Biochemist: The target is the putative pre-16S rRNA nuclease from Myxococcia.

Target sequence: MPRRVVAVDLGTRRMGVAVTDGLGLTAQPHATIERHGGQRDLDAIAAVVKQFDAERVVLGLPLDPEGRAGRAARSAEAFAERLRAVLTVPVEMIDESFSTVEATEVLLAADMSREKRKQVIDRVAAAIILQRWLAARPVLPESAP

Starting minibinder: NKEDDDQAAIYAVLLYQSRRNKEKVKKLSDKEIEKLVDLIIDEVKKTYPKASKKFLKKLKKRYIKVLKLMKKNGGNLPLRIFKEIMKGV

This is the structural model for those sequences.
Amino acid sequence: MPRRVVAVDLGTRRMGVAVTDGLGLTAQPHATIERHGGQRDLDAIAAVVKQFDAERVVLGLPLDPEGRAGRAARSAEAFAERLRAVLTVPVEMIDESFSTVEATEVLLAADMSREKRKQVIDRVAAAIILQRWLAARPVLPESAP
Amino acid sequence: NKEDDDQAAIYAVLLYQSRRNKEKVKKLSDKEIEKLVDLIIDEVKKTYPKASKKFLKKLKKRYIKVLKLMKKNGGNLPLRIFKEIMKGV
């Protein structure tokens, strides 16, 4: 059975977390974690990795609309390096451009109130990031990397 | 409440995923669609063990209907039609 993958949508105040199902078919929204900074944030993600026995973390890279890495992207890259230092599994970054817009559109289609959208938007955005990762990887035999 | 929020998030992500997998959906028979949805519902239950039986039954019915309509429409499902399906179920 494929091992799970954890995706993180790294915001300033919160982190959205999603996980693949046990078959690697779907990205499931899992949690919204409040950020406190420093080691606490790293420990929170490490706990999710341990909970699901994840083989990989996928972290969103917040590029500007022109595709350039600004302050937010550099902060996410620094966070990724700190994560790599505390995890035994790889941390991969993926372009998260427009993931929040897509999450909003999908939540509106599901007929969610503004209040409910605020409660779930971060983990839905993380699930969208994870689905992008699932769609982009080649479909290979189980011996593939 | 929190259960309703989790259920809404699951619906939203499944809608997103079905749209991105439209080419694969086009190739499935109706029977294969039903089997696929059963498999997905089993995985949702494992990931969200507190999900009610009523919610899982509604999710299965709605998702089968969405995928079958996508197949008939060449892999496309306009958001307006999806909203109508969610209202009627």

Every structure and outcome here is computed, so each verdict reflects how a predicted interface scores rather than an experimental measurement.

What happens with the binder mutation Q17K?

Structural biologist: Q17, in helix 1, touches target T26 and Q131 and hydrogen-bonds to the backbone of target A27. The mutant is level with the starting design by the score, so that design remains the template. Lysine keeps the T26 and Q131 contacts and bonds to the backbone of target L25 instead, probably an even trade.

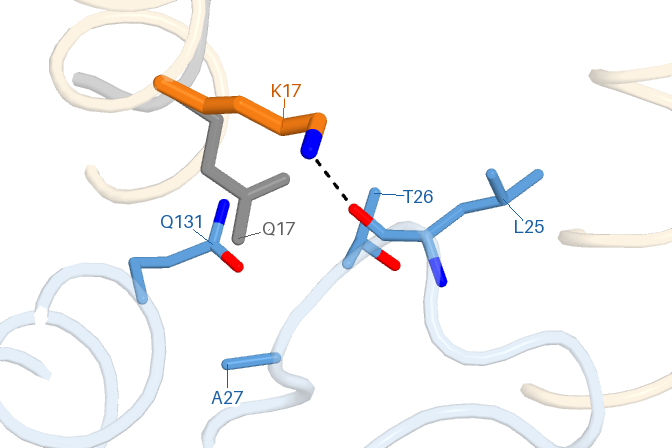
Q17K beside target L25, T26, A27 and Q131, with the old side chain gray, the new one orange and target residues blue. Dashes in these pictures mark polar contacts in a single prediction; the discussion ignores those that don't recur across predictions.

Biochemist: Binder A9, in the same helix, rests against target P29 and V120. What about A9M?

Structural biologist: It is computed to be neutral and is not kept. Methionine also reaches target R123 and V124, but binder D6 loses its salt bridge to R123, and binder D5 exchanges target Q119 and V120 for K116. The gains and losses may cancel.

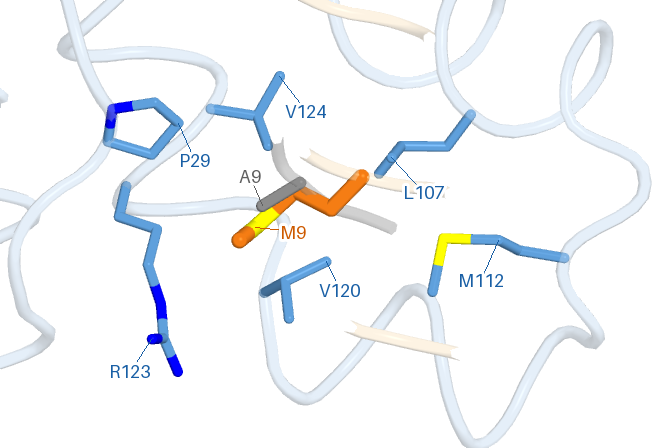
A9M with target P29, V120, R123 and V124.

Biochemist: In helix 2, binder L39 contacts target L23. How does L39Y fare?

Structural biologist: It is predicted to stabilize the complex, and this mutant becomes the template. Tyrosine keeps the L23 contact while lying against target D21 and hydrogen-bonding to it. A ring tipped with a hydroxyl plausibly suits this patch, where a nonpolar side chain adjoins an acidic one.

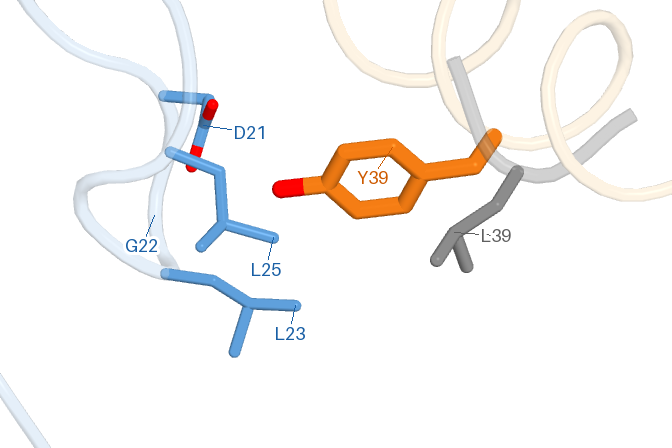
L39Y with target D21, G22, L23 and L25.

Biochemist: Further along that helix, V44 only grazes target Q28. What does V44S do?

Structural biologist: The mutant is inferior by the score. Serine is just as marginal against Q28, and binder A9 loses contact with target R123. Valine may help support the binder's own fold, a role its target contacts would not reveal.

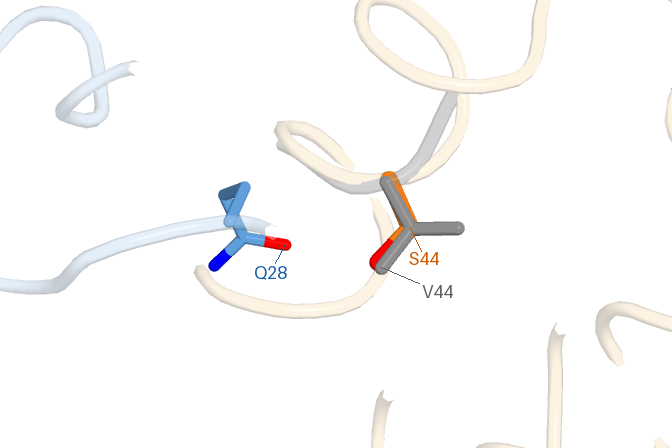
V44S beside target Q28.

Biochemist: Binder Y16, in helix 1, lies against target E102, V106, I128 and Q131. What if Y16F removes its hydroxyl?

Structural biologist: That is computed to be unfavorable. Phenylalanine has the same neighbors, though binder A12 loses contact with target V124. The hydroxyl may help a ring sit beside polar E102 and Q131, but the local contacts do not settle it.

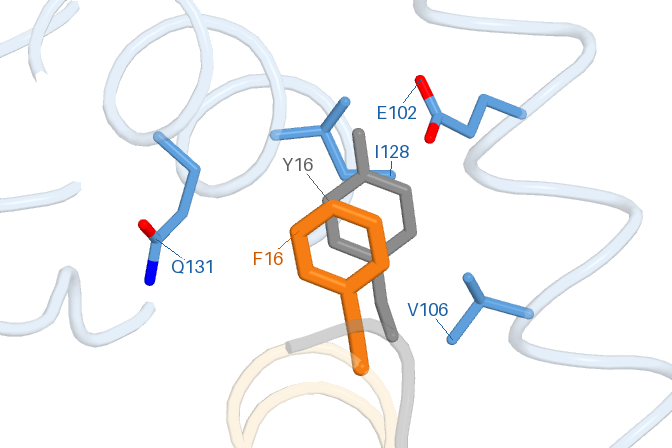
Y16F among target E102, V106, I128 and Q131.

Biochemist: The template's Y39 touches target D21 and L23 and hydrogen-bonds to D21. How does Y39Q compare?

Structural biologist: It is predicted to destabilize the complex, so tyrosine stays. Glutamine retains L23 but loses both the packing and the bond with D21. It can donate hydrogen bonds too, so tyrosine's reach and rigidity probably matter.

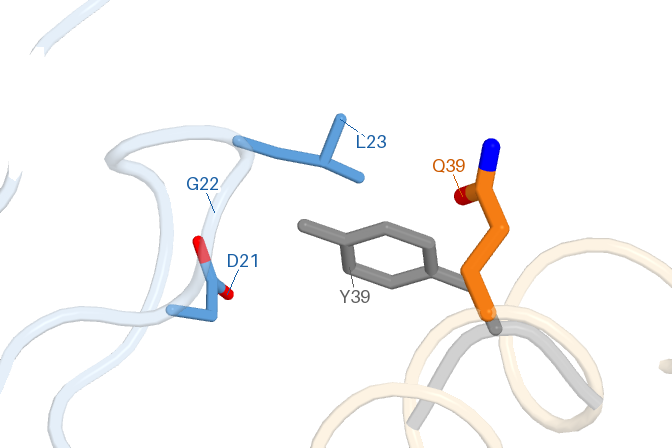
Y39Q with target D21, G22 and L23.

Biochemist: Binder A12, in helix 1, meets target L107 and V124. What comes of A12L?

Structural biologist: The score is essentially unchanged, and the template stands. However, the binder adopts a different pose, in which leucine has no consistent target contact. The tie therefore does not show that leucine fits where alanine sits.

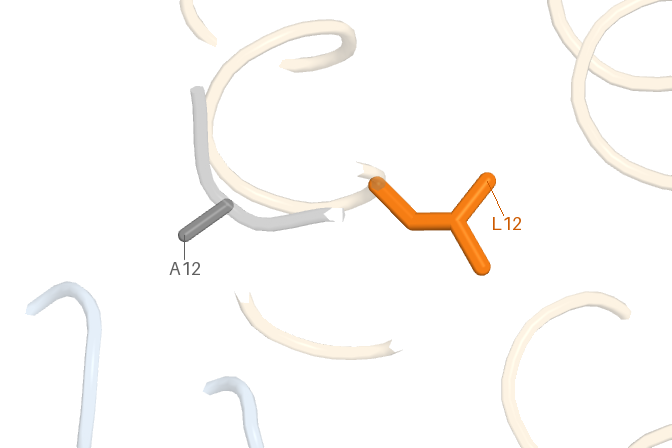
A12L with the old binder laid onto the new pose and no target residue close enough to draw.

Biochemist: Binder E43, in helix 2, forms a salt bridge with target R4, touches D21 and bonds to the G22 backbone. And E43N?

Structural biologist: This mutation is computed to be unfavorable. Asparagine keeps only the D21 contact, although binder T47 gains a hydrogen bond to target Q28. The shorter, neutral side chain likely lacks both the charge for R4 and the reach for G22.

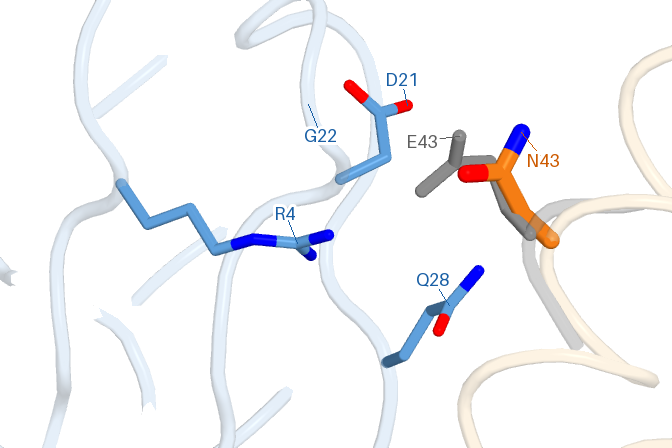
E43N with target R4, D21, G22 and Q28.

Biochemist: A turn later, binder T47 sits against target Q28 and H30. What is the effect of T47S?

Structural biologist: By the score, it is inferior to the template. Serine merely brushes Q28 and no longer meets H30, suggesting that threonine's methyl group supplies useful packing.

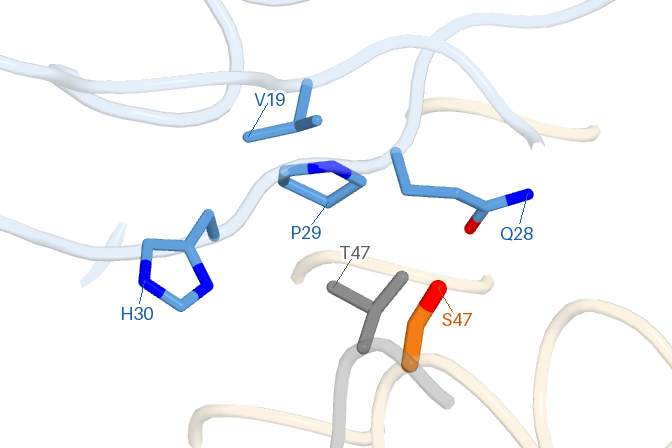
T47S with target V19, Q28, P29 and H30.

Biochemist: Back at binder Y16, against target E102, V106, I128 and Q131, what does Y16V give?

Structural biologist: It is predicted to leave stability about the same and is not carried forward. Valine keeps those contacts except Q131, which now hydrogen-bonds to the backbone of binder V13. That bond may compensate for the lost tyrosine in a way not seen with phenylalanine.

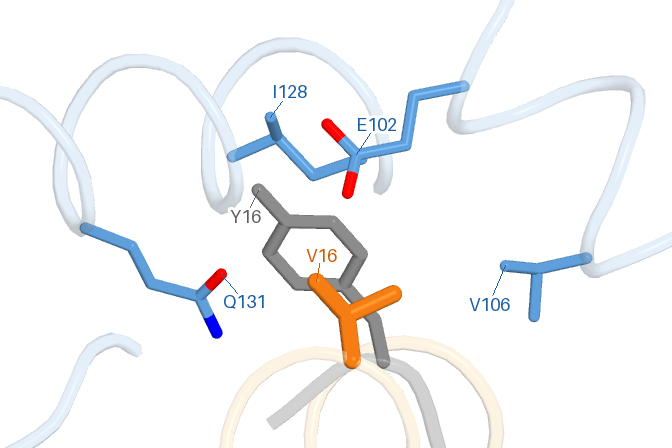
Y16V among target E102, V106, I128 and Q131.

Biochemist: N1, in the binder's N-terminal loop, makes only glancing contact with target K116. What about N1I?

Structural biologist: It is predicted to destabilize the complex. Isoleucine finds no lasting partner, and binder D5 loses its salt bridge to K116. The effect may be indirect, since asparagine often caps the start of a helix and could help position D5.

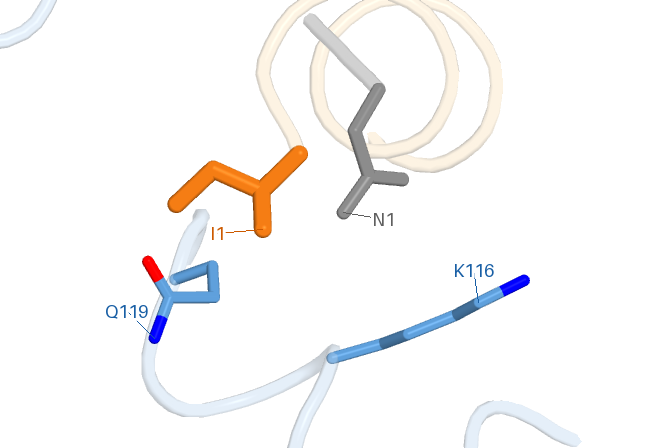
N1I near target K116 and Q119.

Biochemist: With binder A12 still against target L107 and V124, how does A12M do?

Structural biologist: The mutant is inferior by the score. Methionine touches target V106, L107, A110 and M112 but leaves V124, while binder A8 loses M112. The longer side chain seems to gain its contacts at the expense of the existing fit.

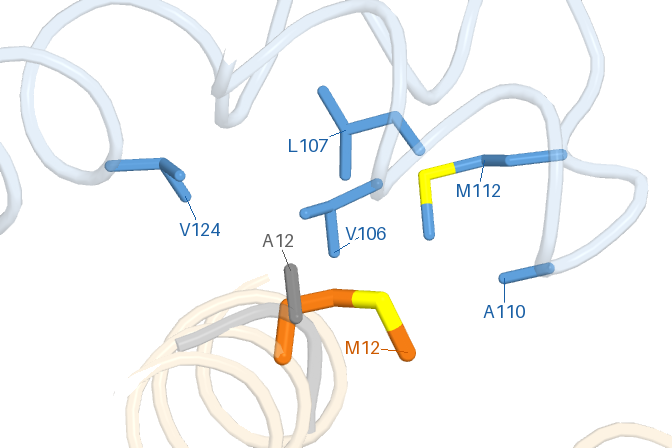
A12M with target V106, L107, A110, M112 and V124.

Biochemist: T47V replaces the hydroxyl with a methyl where the binder meets target Q28 and H30. What follows?

Structural biologist: The mutation is computed to be favorable and joins L39Y in the template. Valine holds both contacts and adds target V19 and F52. Together with the serine result, this suggests that the site prefers a branched, nonpolar side chain able to meet those hydrophobic residues.

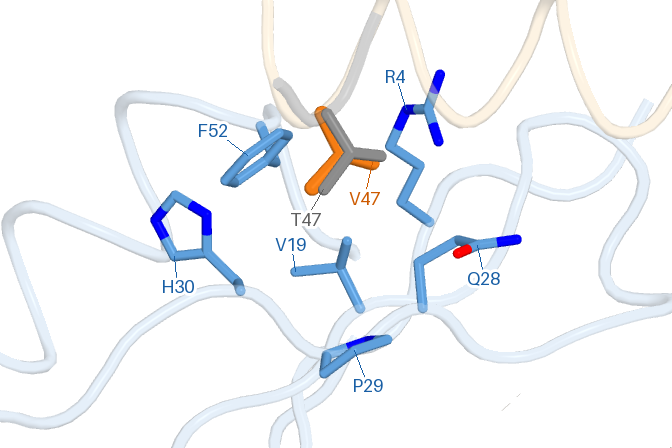
T47V with target V19, Q28, H30 and F52.

Biochemist: In this template, binder A12 touches target V124. What does A12L do here?

Structural biologist: Here it is predicted to destabilize the complex. Leucine meets target V106 and L107 instead. Binder D5 and A8 both lose target K116, and binder L15 loses target A109. Extra bulk probably shifts helix 1, which would also fit the methionine result and the earlier change of pose.

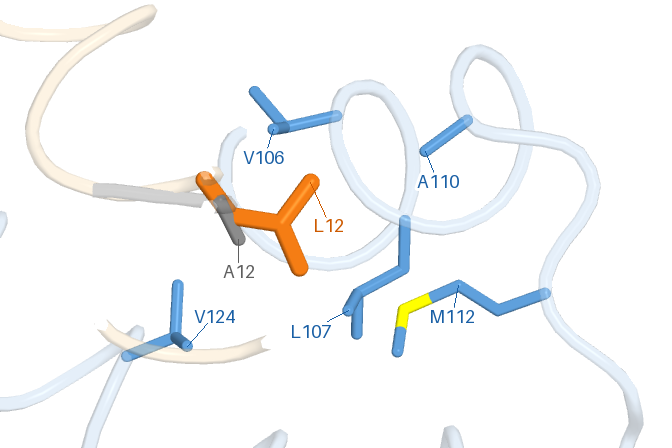
A12L with target V106, L107, A110, M112 and V124.

Biochemist: Binder Y48, in the loop after helix 2, leans on target P29 and hydrogen-bonds to its backbone. What if Y48F removes that hydroxyl?

Structural biologist: The mutant is far superior by the score and becomes the template. Phenylalanine gives up the bond but lies against both P29 and target H30. Elsewhere, binder Y11, L15 and Y39 gain target A110, V106 and L25, respectively, while binder Y16 loses V106. The ring may settle better with no hydroxyl to accommodate, letting the wider interface adjust.

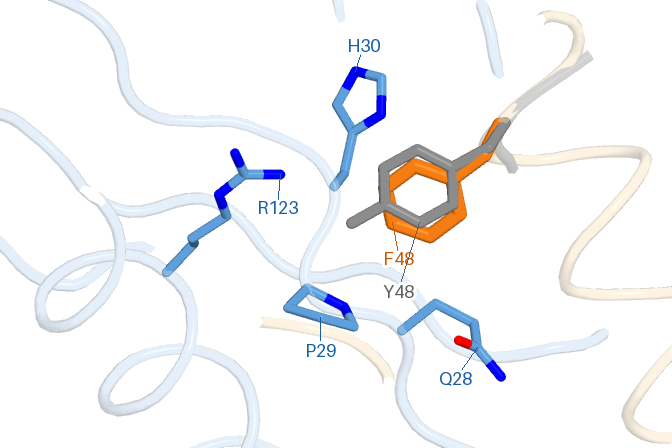
Y48F with target Q28, P29, H30 and R123.

Biochemist: Binder A9 now contacts target P29, V120 and R123. How about A9F?

Structural biologist: That is computed to be strongly unfavorable. The ring adds target M112 and V124, but binder D5 loses target Q119 and V120, and binder D6 loses its salt bridge to R123. Methionine incurs the same losses on the starting design without a net penalty, so they cannot be the whole explanation. A rigid ring may be harder to accommodate than a flexible chain.

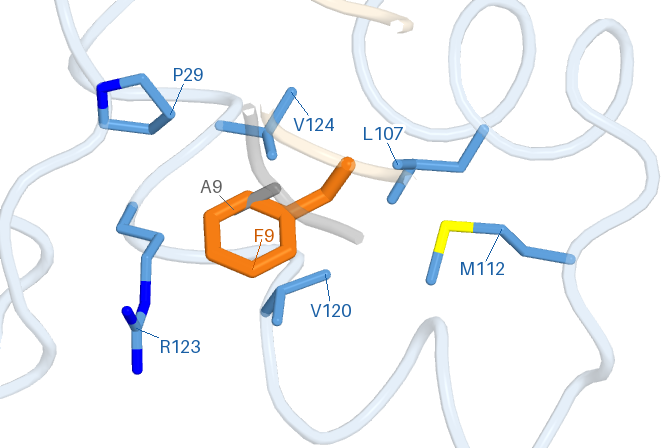
A9F with target P29, M112, V120, R123 and V124.

Biochemist: Binder L15, in helix 1, covers target V106, A109 and A110. What does L15I change?

Structural biologist: It is inferior by the score. Isoleucine misses A109, and binder Y16 regains V106 but loses a hydrogen bond to target E102. Branching closer to the backbone probably matches this surface less well.

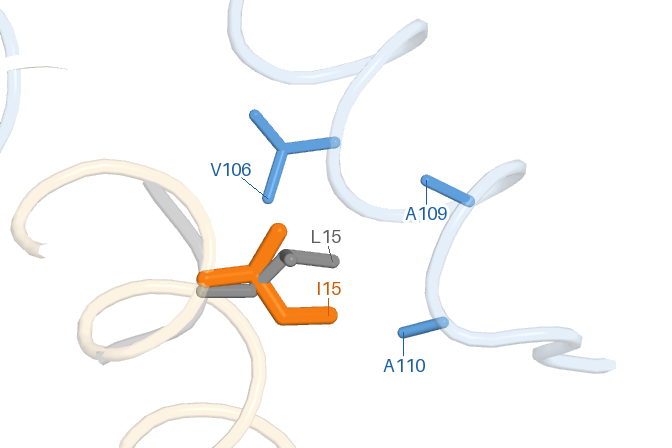
L15I against target V106, A109 and A110.

Biochemist: Binder V44 still just skims target Q28. What happens with V44Q?

Structural biologist: It is predicted to destabilize the complex greatly. Glutamine hydrogen-bonds to Q28, yet binder Y11 and L15 lose target A110, and L15 also loses target A109. As with serine, a polar replacement may disturb how the binder's helices sit together.

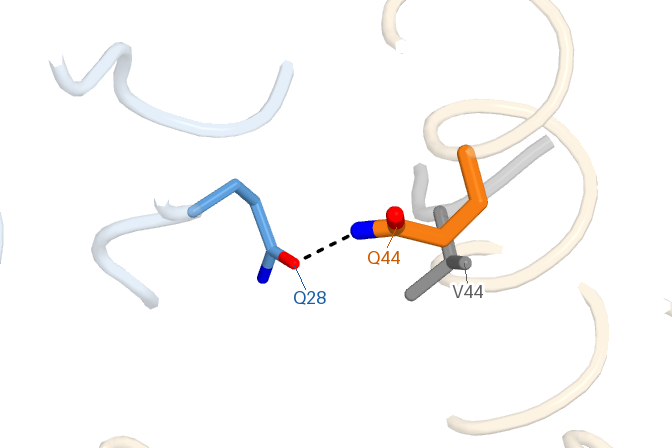
V44Q beside target Q28.

Biochemist: Binder K46, in helix 2, puts its positive charge near that of target R4. What about K46A?

Structural biologist: It is computed to be neutral, so lysine stays. Alanine removes the like-charge pairing and makes only faint contact with target R4 and F52. Any repulsion was probably weak.

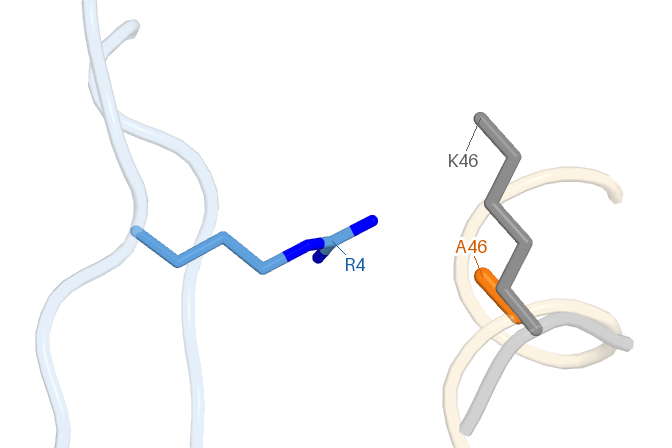
K46A near target R4.

Biochemist: Which design comes out best overall?

Structural biologist: The template carrying L39Y/T47V/Y48F. It is far superior to the starting design by the score, and its interface is predicted with confidence.

Final sequence: NKEDDDQAAIYAVLLYQSRRNKEKVKKLSDKEIEKLVDYIIDEVKKVFPKASKKFLKKLKKRYIKVLKLMKKNGGNLPLRIFKEIMKGV

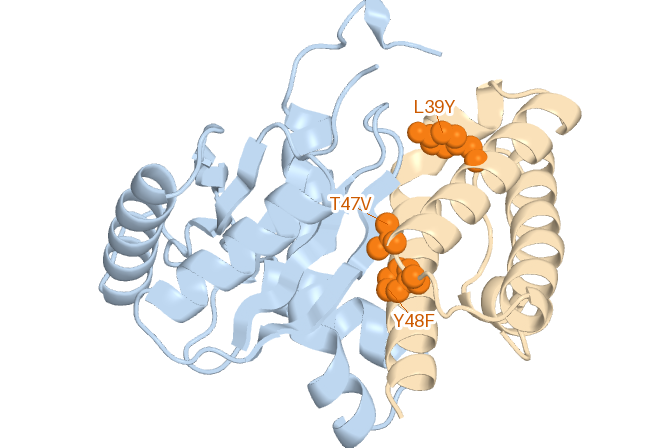
The whole final complex, with the target pale blue, the binder pale orange and the L39Y/T47V/Y48F side chains as orange spheres.

Biochemist: What does this target want from a binder?

Structural biologist: The predictions favor nonpolar side chains at binder positions 47 and 48, with valine against target V19, Q28, H30 and F52, and phenylalanine against target P29 and H30. Nearby, they favor tyrosine at 39 to span target D21, L23 and L25, glutamate at 43 to pair with target R4, and valine at 44 despite its scant target contact.

Along helix 1, they favor keeping small residues at 9 and 12, facing target V120 and V124, and leucine at 15 over target V106, A109 and A110. Position 16 accepts tyrosine or valine more readily than phenylalanine. Binder D5 and D6 supply modelled salt bridges to target K116 and R123, though neither is mutated here.

The predictions argue against a ring at binder position 9, bulk at 12, isoleucine at 1 or 15, polar residues at 44 and a smaller side chain at 47. An added contact or hydrogen bond appears to help only when the rest of the interface can accommodate it.